# Mutating a minibinder against ATPase P

The target is ATPase P from Bacillota, possibly a single domain of it.

Target sequence: MIKVDIPGRGKYEIENAVFDYNGTVAVNGDMSKNTQENLKKLSEFVNIYILTADTYGTVKKKCENLPVSVEVFPTHDAADYKEKIVKSLSGQSICFGNGYNDIKMFDIADLSVCIIEGEGCSGKLLSHSDIVVNSIDDAFGLVFNTDRIKATLRG

Starting binder: SREALDEAVRAVRELRKKAYAGGSKEEYKRIIREFYKIALALLRAGREEDGEEVERIAEEFRKIEERQ

Computed backbone of the complex, before any changes:
Amino acid sequence: MIKVDIPGRGKYEIENAVFDYNGTVAVNGDMSKNTQENLKKLSEFVNIYILTADTYGTVKKKCENLPVSVEVFPTHDAADYKEKIVKSLSGQSICFGNGYNDIKMFDIADLSVCIIEGEGCSGKLLSHSDIVVNSIDDAFGLVFNTDRIKATLRG
Amino acid sequence: SREALDEAVRAVRELRKKAYAGGSKEEYKRIIREFYKIALALLRAGREEDGEEVERIAEEFRKIEERQ
Repeated sequence: MIKVDIPGRGKYEIENAVFDYNGTVAVNGDMSKNTQENLKKLSEFVNIYILTADTYGTVKKKCENLPVSVEVFPTHDAADYKEKIVKSLSGQSICFGNGYNDIKMFDIADLSVCIIEGEGCSGKLLSHSDIVVNSIDDAFGLVFNTDRIKATLRG
Repeated sequence: SREALDEAVRAVRELRKKAYAGGSKEEYKRIIREFYKIALALLRAGREEDGEEVERIAEEFRKIEERQ
């Protein structure tokens, strides 16, 4: 569990970290060694969910040795499926994404983080995000150093 | 399994009929999450109409929970 008390927003007890695969934990289809190590470290505190269309089954294979749950959605209605997956989780969720189809998921997340670096970020997603970071490494920096979340969001 | 999904859909419909049975806010939250899990399982199994029905029922319960 990740705990943070944000003046003006209240106390958060985050149990779930939800990542879109492409453009967040993976760039050009590959997940770096550093990202894999950070996912392992983060899994000691929260349940990790990787959301993917996984058209060729390669994401499940790449994640088989990581302490994460891979949630597959169809290529149609991706935004609706991502939203439903997050709605089905017990506890509070922090969601990470970069795409237009992350908007619905961000709107129901307890905290939402847009990641620009790698494959870019939807301009529409920015206005639905609580926090915007330049890289997946900076996204991990938020959850490992929660004072950064507090400083960014305090009223 | 198909039989487990059929039983899940029947259970959702029975709980809907008892919408006024009352319960704690936390009980409603748990039921709503379970309904979304059932809806996802139905959609993944190709049972789109049942999945959409369960999702609509989950939203009805969420509106009741919010009023409490």

Every structure and binding effect described here is computed rather than measured.

## p.Arg33Ala

What happens when Arg33, in the binder's second helix, shrinks to alanine? The mutation is predicted to boost binding, and this mutant becomes the baseline, the design that later mutations build on.

Arginine rests against the target's Ser88, Leu89 and Ser90, where a helix runs into a loop, while alanine only grazes them. Binder Tyr36 also loses its hydrogen bond to target Lys87, and binder Leu40 and Glu55 stop packing against target Lys84. These losses don't explain the gain, though a short side chain may be easier to accommodate.

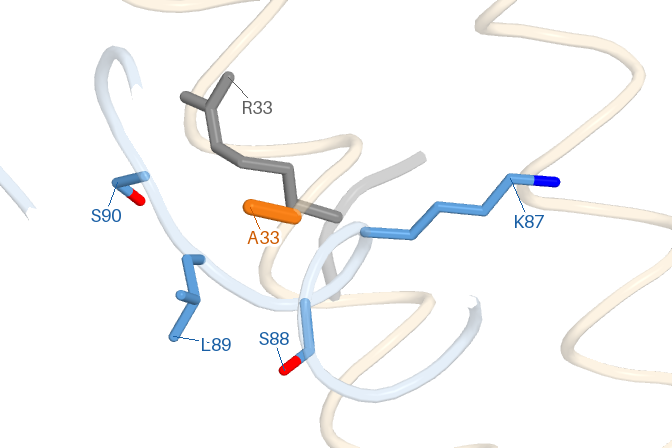
The p.Arg33Ala site, with the old side chain in gray, the new one in orange, and target Lys87, Ser88, Leu89 and Ser90 in blue. Here and below, any dashes link polar atoms that lie close in one sampled model; the discussion ignores those that don't recur across predictions.

## p.Lys37Leu

How does leucine fare in place of binder Lys37, one helical turn along? Predicted binding is far weaker, so the baseline stays.

Lysine lies against target Ser88, but the mutant has no reliable placement on the target. A branched, nonpolar side chain may be a poorer neighbor for serine than a flexible one with a polar tip.

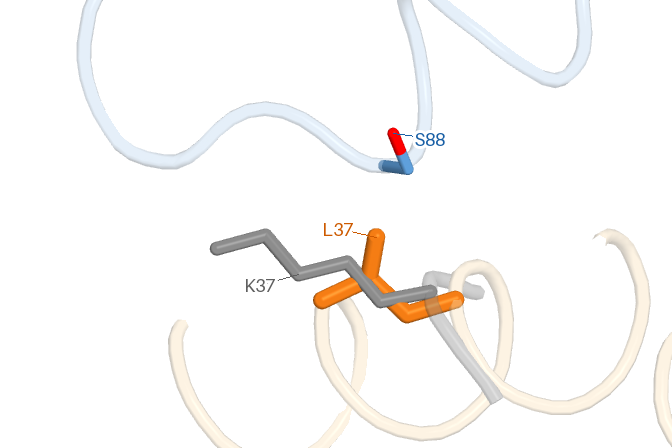
The p.Lys37Leu mutation beside target Ser88.

## p.Ala33Leu

What about leucine at binder position 33? It scores far below the baseline, and alanine stays.

Alanine just brushes the target from Lys87 to Ser90, and with leucine no dependable complex emerges. The longer arginine did fit, so the trouble may be branched bulk that cannot bend away as easily.

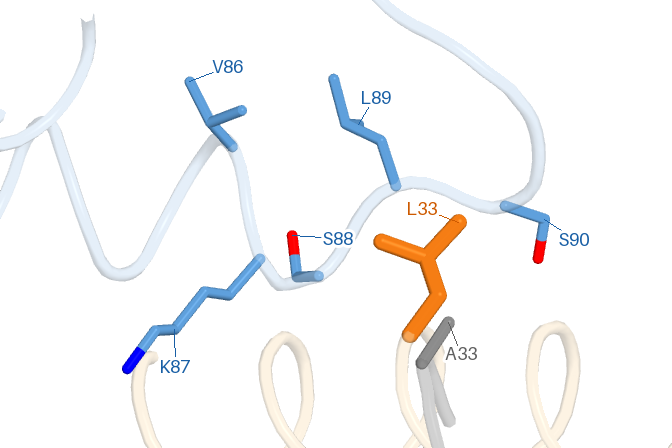
The p.Ala33Leu mutant laid onto the earlier design's pose, near target Val86 through Ser90.

## p.Lys37Leu + p.Arg62Tyr

What if leucine at binder position 37 comes with tyrosine at 62, in the third helix? The pair is computed to be strongly unfavorable and is dropped.

Lys37 had touched target Ser88, while Arg62 sat near target Lys87, another positive charge. Removing that possible repulsion does not rescue the leucine mutant, whose placement remains uncertain. Since Leu37 is damaging alone, this says little about Tyr62.

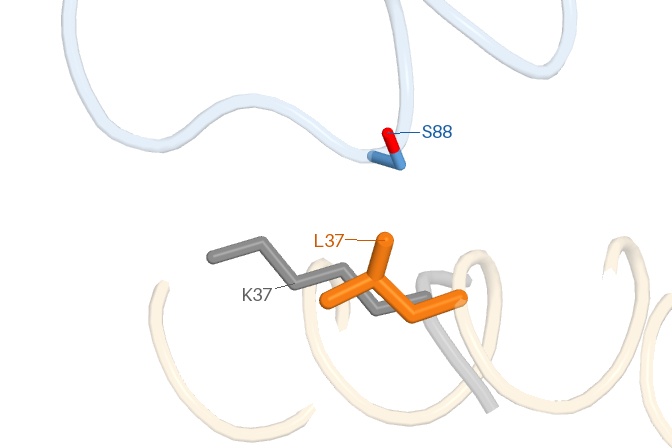
The p.Lys37Leu half of the pair, with target Ser88.

## p.Leu40Tyr

How does the binder respond to tyrosine at position 40 in its second helix? The modelled interaction gets much weaker, and leucine is retained.

Leu40 nestles against target Tyr81 and Ile85, a hydrophobic patch well matched to its chemistry. The mutant yields no trustworthy pose, perhaps because the larger ring and its hydroxyl cannot settle into that patch.

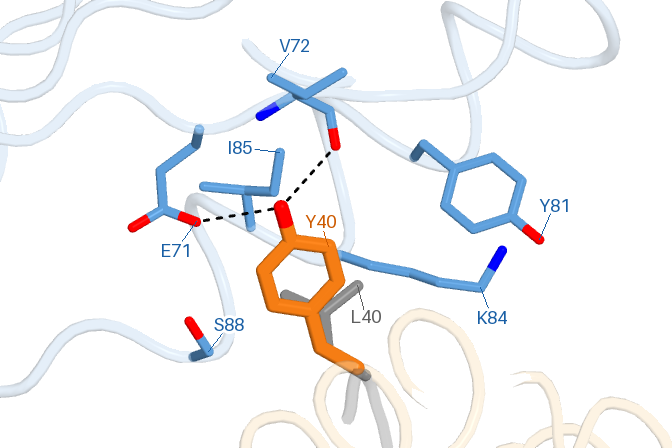
The p.Leu40Tyr site, with target residues including Tyr81, Lys84 and Ile85.

## p.Ala33Arg + p.Lys37Arg

What do arginines at binder positions 33 and 37 do together? They are predicted to diminish binding sharply, and neither is kept.

Ala33 and Lys37 both sit by target Ser88, and two bulky, positive guanidinium groups may crowd that spot. The mutant's position is too uncertain to confirm this.

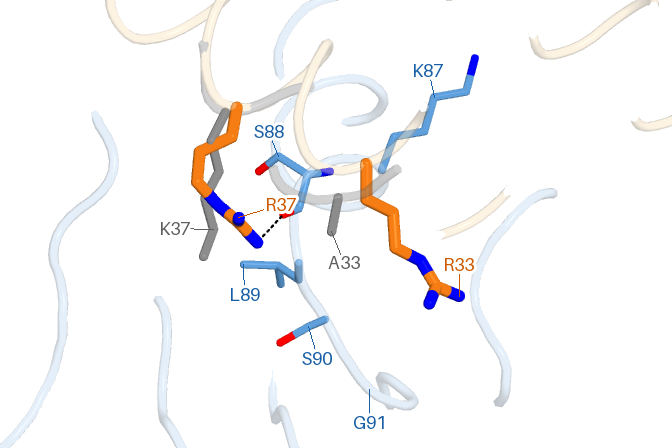
Both sites of p.Ala33Arg + p.Lys37Arg, beside target Lys87 through Gly91.

## p.Ile32Val

What comes of trimming Ile32, in the binder's second helix, to valine? Predicted binding is stronger, making this the new baseline.

Neither side chain makes lasting contact with the target. Nearby, however, binder Ala33 now packs against target Ser88, and binder Tyr36 and Leu40 both reach target Lys84. Removing one carbon may subtly change how the helix sits, improving its neighbors' fit.

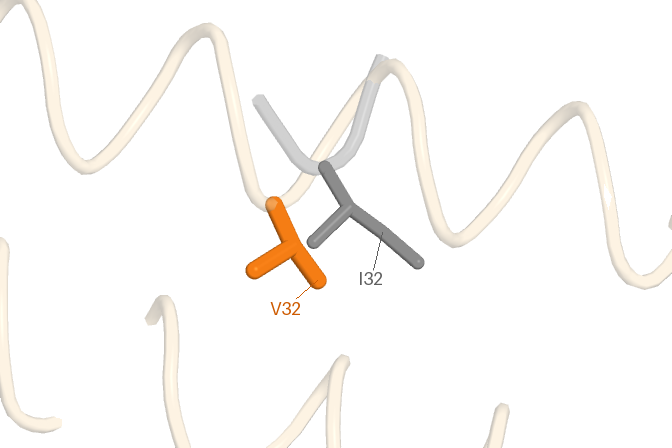
The p.Ile32Val site, with no target residue close enough to be drawn.

## p.Ala33Val

How does valine compare with alanine at binder position 33? The mutant scores far below the baseline and is set aside.

Valine touches target Leu89 and Ser90 instead of Ser88, and binder Tyr36 loses its packing against target Lys84. Branching right beside the backbone may prop the helix out of position, and valine also suits helices less well than alanine does.

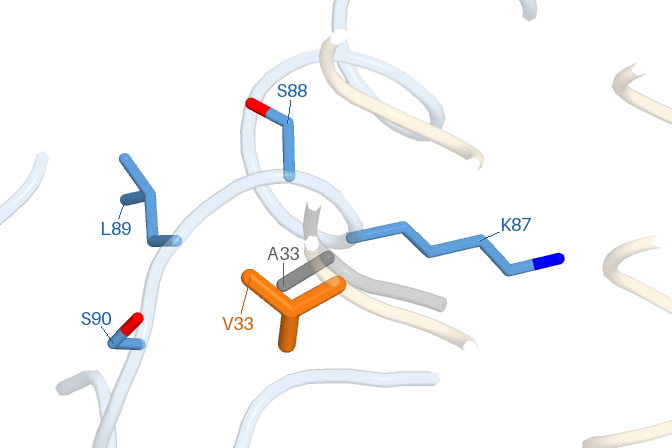
The p.Ala33Val mutation facing target Lys87, Ser88, Leu89 and Ser90.

## p.Lys37Tyr

What does an aromatic ring do at binder position 37? Tyrosine is computed to be highly unfavorable, so lysine remains.

Where lysine leans on target Ser88, tyrosine hardly reaches it, and binder Tyr36 again parts from target Lys84. Together with the leucine result, this suggests that the site prefers lysine's slender shape, its charge, or both.

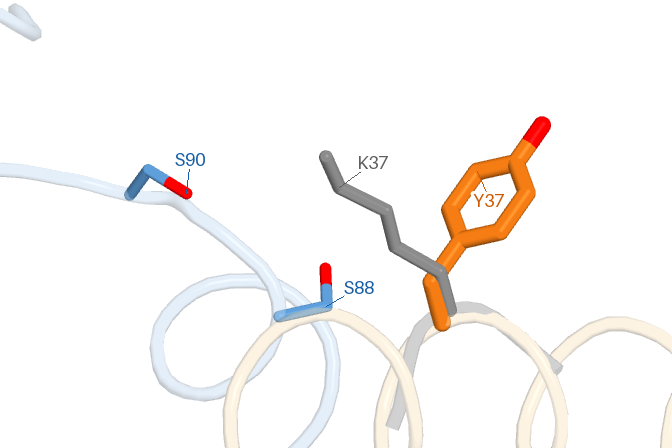
The p.Lys37Tyr mutation with target Ser88 and Ser90.

## p.Glu55Tyr + p.Arg62Tyr

What if two charged residues in the binder's third helix become tyrosines? The modelled interaction gets far weaker, leaving the baseline unchanged.

Glu55 had packed against target Lys84 and formed a salt bridge with it, while Arg62 lay near target Lys87. The mutant cannot be placed with confidence. Losing the salt bridge is a plausible cause, but neither mutation is tested alone.

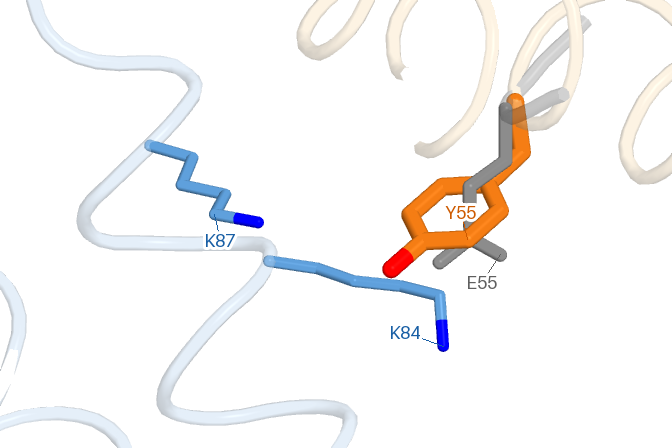
The p.Glu55Tyr half of the pair, with target Lys84 and Lys87.

## p.Tyr36Gln + p.Arg44Asn

How do amide side chains perform at positions 36 and 44 of the binder's second helix? Predicted binding is much weaker, and the pair is discarded.

Tyr36 spans target Lys84, Lys87 and Ser88. Arg44 forms a salt bridge with target Glu71 and a hydrogen bond to the backbone of target Val72. The replacements offer neither a broad ring nor a positive charge, and no convincing pose results. Either loss could be responsible.

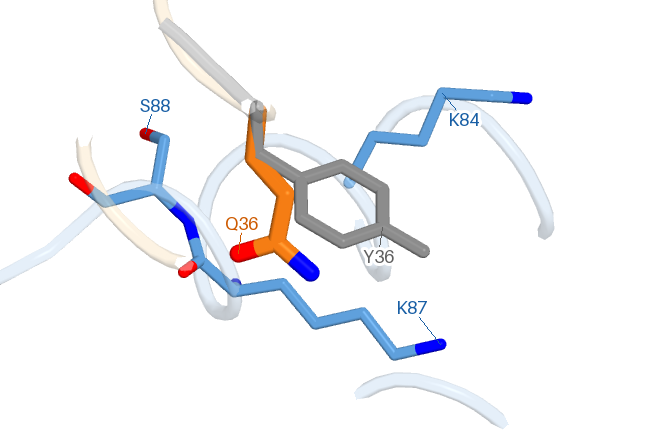
The p.Tyr36Gln site, with the mutant laid onto the earlier design's pose beside target Lys84, Lys87 and Ser88.

## p.Ala39Val + p.Glu66Lys

What follows from a larger residue in the binder's second helix and a charge reversal in its third? Together they are predicted to boost binding, and both enter the baseline.

Val39 packs against target Lys84, which alanine did not steadily reach. Binder Glu55 gives up its packing there but keeps the salt bridge, and position 66 has no stable target contact before or after. Valine may suit the hydrocarbon stem of Lys84, although the gain can only be assigned to the pair.

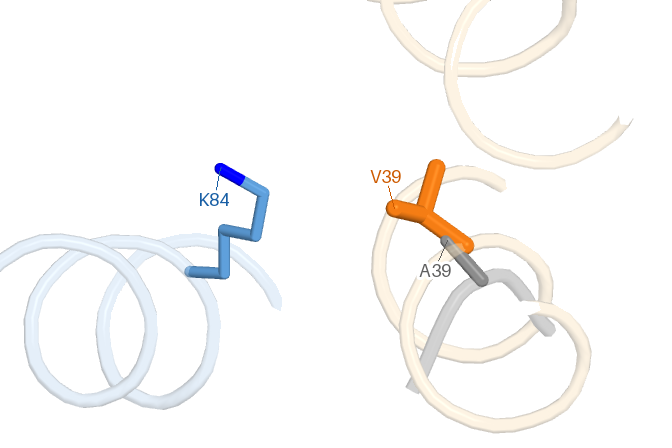
The p.Ala39Val half of the pair, next to target Lys84.

## p.Leu40Tyr

How does tyrosine at binder position 40 behave in this updated baseline? Again it is computed to be strongly unfavorable, and leucine stays.

Leu40 now contacts target Tyr81, Lys84 and Ile85, whereas the mutant has no reliable docking position. The same result in two backgrounds supports the idea that this space is too snug for tyrosine.

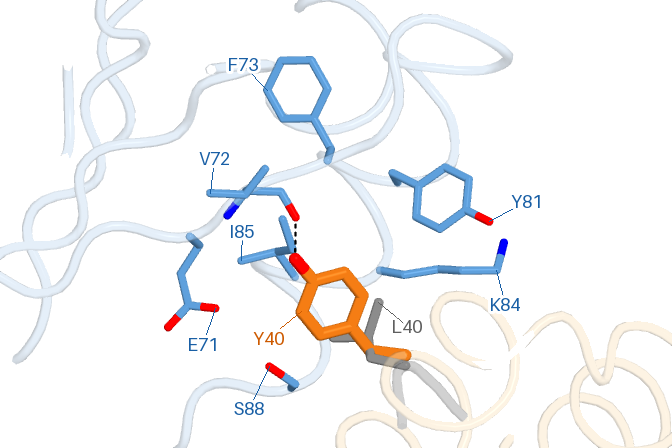
The p.Leu40Tyr site, with target residues including Phe73, Tyr81, Lys84 and Ile85.

## p.Lys18Tyr

What is the effect of tyrosine at position 18, in the binder's first helix? The modelled interaction gets weaker, and the mutation is not kept.

Neither residue consistently touches the target, yet the polar contacts shift. Binder Glu65 gains a salt bridge to target Lys87, while binder Glu55 and Glu59 lose theirs to target Lys84 and Lys87, respectively. Binder Arg44 also loses its hydrogen bond to target Val72. The cost therefore appears indirect.

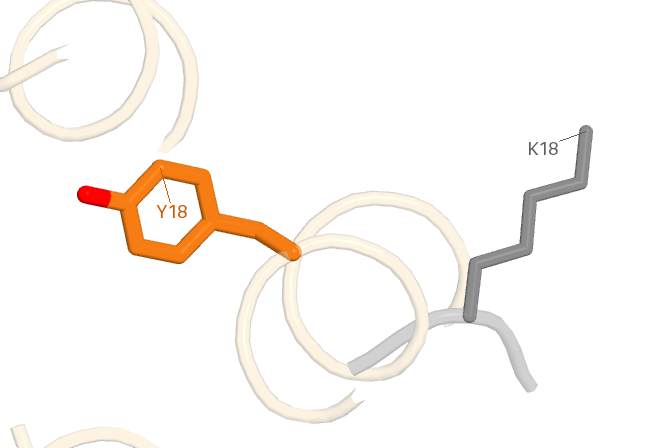
The p.Lys18Tyr site, with the old binder laid onto the new pose and no target residue near enough to draw.

## p.Ala19Leu + p.Ile64Val

What if binder Ala19, in a loop, grows while Ile64, in the third helix, shrinks? This mutant scores far below the baseline and is dropped.

Neither position holds a steady target contact, before or after. Binder Glu59 loses its salt bridge to target Lys87, and binder Arg62 trades that lysine for another positive neighbor, target Lys84. The third helix may have shifted, though which mutation would drive that is unclear.

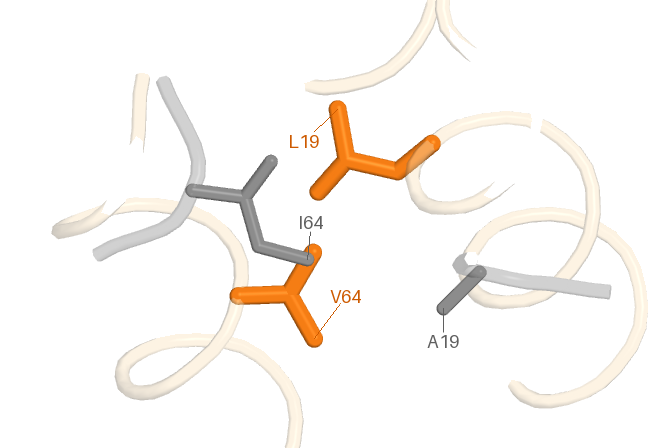
The p.Ala19Leu + p.Ile64Val sites, with the old binder laid onto the new pose and no target residue near enough to draw.

## p.Ala33Asp + p.Arg44Lys

How does the binder do with aspartate at 33 and lysine at 44? The combination is predicted to diminish binding greatly, so the baseline holds.

No clear bound arrangement emerges. Aspartate brings a charge where Ala33 now fits against target Ser88, Leu89 and Ser90. Lysine keeps the charge of Arg44 but may struggle to engage both target Glu71 and the Val72 backbone. The two effects cannot be separated.

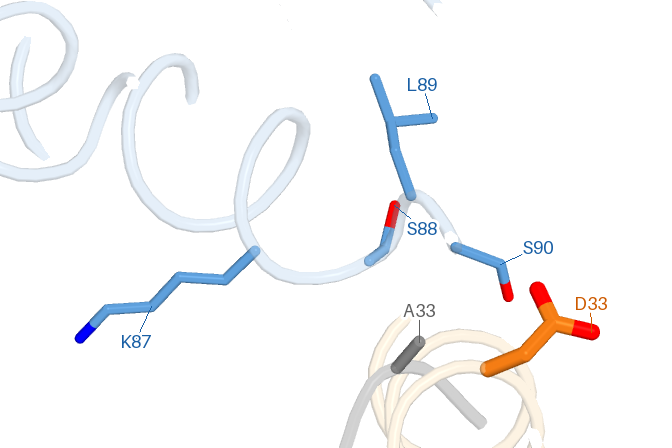
The p.Ala33Asp site, with the mutant laid onto the earlier design's pose beside target Lys87 through Ser90.

## p.Ala33Gly

What happens with no side chain at binder position 33? Predicted binding is weaker, and alanine is retained.

Alanine's methyl group meets target Ser88, Leu89 and Ser90, while glycine only skims Lys87 and Ser88. Lost packing and a more flexible helix could both contribute, so smaller seems to help only as far as alanine.

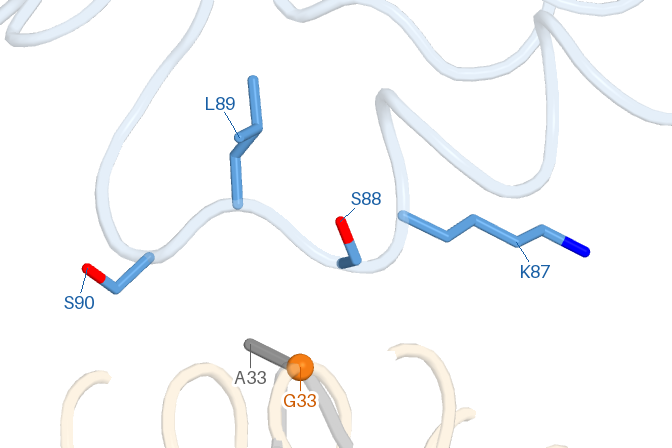
The p.Ala33Gly mutation opposite target Lys87, Ser88, Leu89 and Ser90.

## p.Tyr36Arg

How does arginine serve in place of binder Tyr36? The modelled interaction gets much weaker, and tyrosine stays.

The ring lies across target Lys84, Lys87 and Ser88, whereas the mutant's placement is unresolved. Arginine probably sacrifices that packing while putting a positive charge beside two lysines.

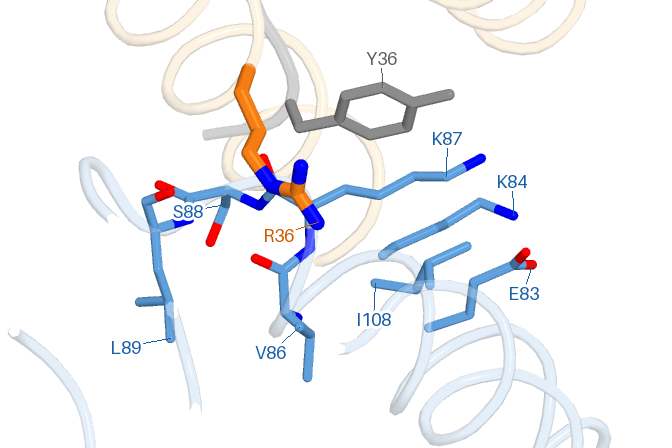
The p.Tyr36Arg mutant laid onto the earlier design's pose, with target residues including Lys84, Lys87 and Ser88.

## p.Leu40Met + p.Arg44Ala

What do methionine at binder position 40 and alanine at 44 bring? The pair is computed to be very unfavorable and is not adopted.

Methionine is hydrophobic but floppier than the leucine that sits against target Tyr81, Lys84 and Ile85. Alanine cannot reproduce arginine's bonds to target Glu71 and Val72. With no credible pose and neither mutation tested alone, the loss cannot be pinned on one.

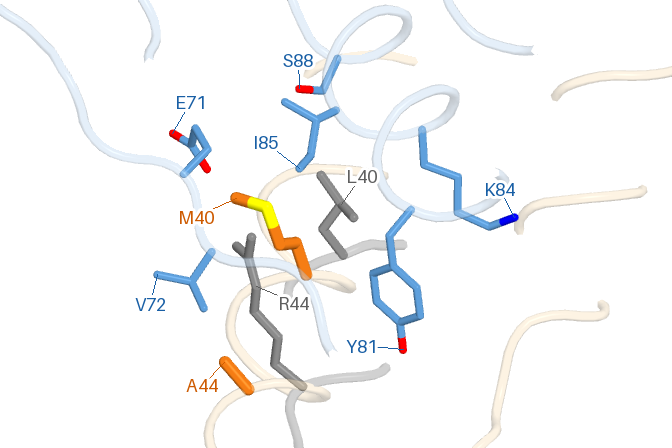
The p.Leu40Met + p.Arg44Ala mutant laid onto the earlier design's pose, with target residues including Glu71, Val72, Tyr81 and Ile85.

## The final design: p.Ile32Val + p.Arg33Ala + p.Ala39Val + p.Glu66Lys

The best design overall is: SREALDEAVRAVRELRKKAYAGGSKEEYKRIVAEFYKIVLALLRAGREEDGEEVERIAEEFRKIEKRQ

Its predicted binding is far stronger than the starting binder's, and its interface is modelled with confidence.

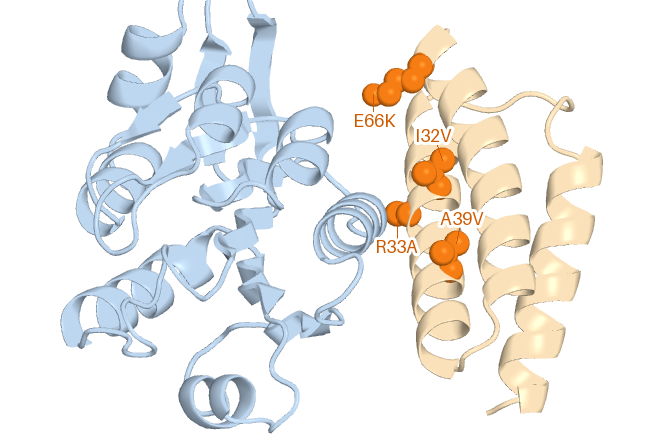
The whole final complex, with the target in pale blue, the binder in pale orange, and side chains that differ from the start as orange spheres.

## What this target wants from a binder

The predictions favor a binder whose second helix lies closely along the target from Tyr81 to Ser90. On that helix, they prefer a small alanine at 33, an aromatic tyrosine at 36, a flexible lysine at 37 and a hydrophobic leucine at 40. Binder Val39, introduced together with Lys66, adds packing against target Lys84, and binder Leu43, never mutated, contacts target Tyr81 and Lys84. Binder Val32 appears to help indirectly.

Complementary charges surround this patch in the favored design: binder Arg44 pairs with target Glu71, and binder Glu55 and Glu59 with target Lys84 and Lys87. Their individual worth is less certain, since none is mutated alone.

The predictions argue against glycine or anything larger than alanine at binder position 33, arginine at 36, leucine or tyrosine at 37, and tyrosine at 40. They also call for care away from the interface, where a mutation can disturb salt bridges without touching the target itself.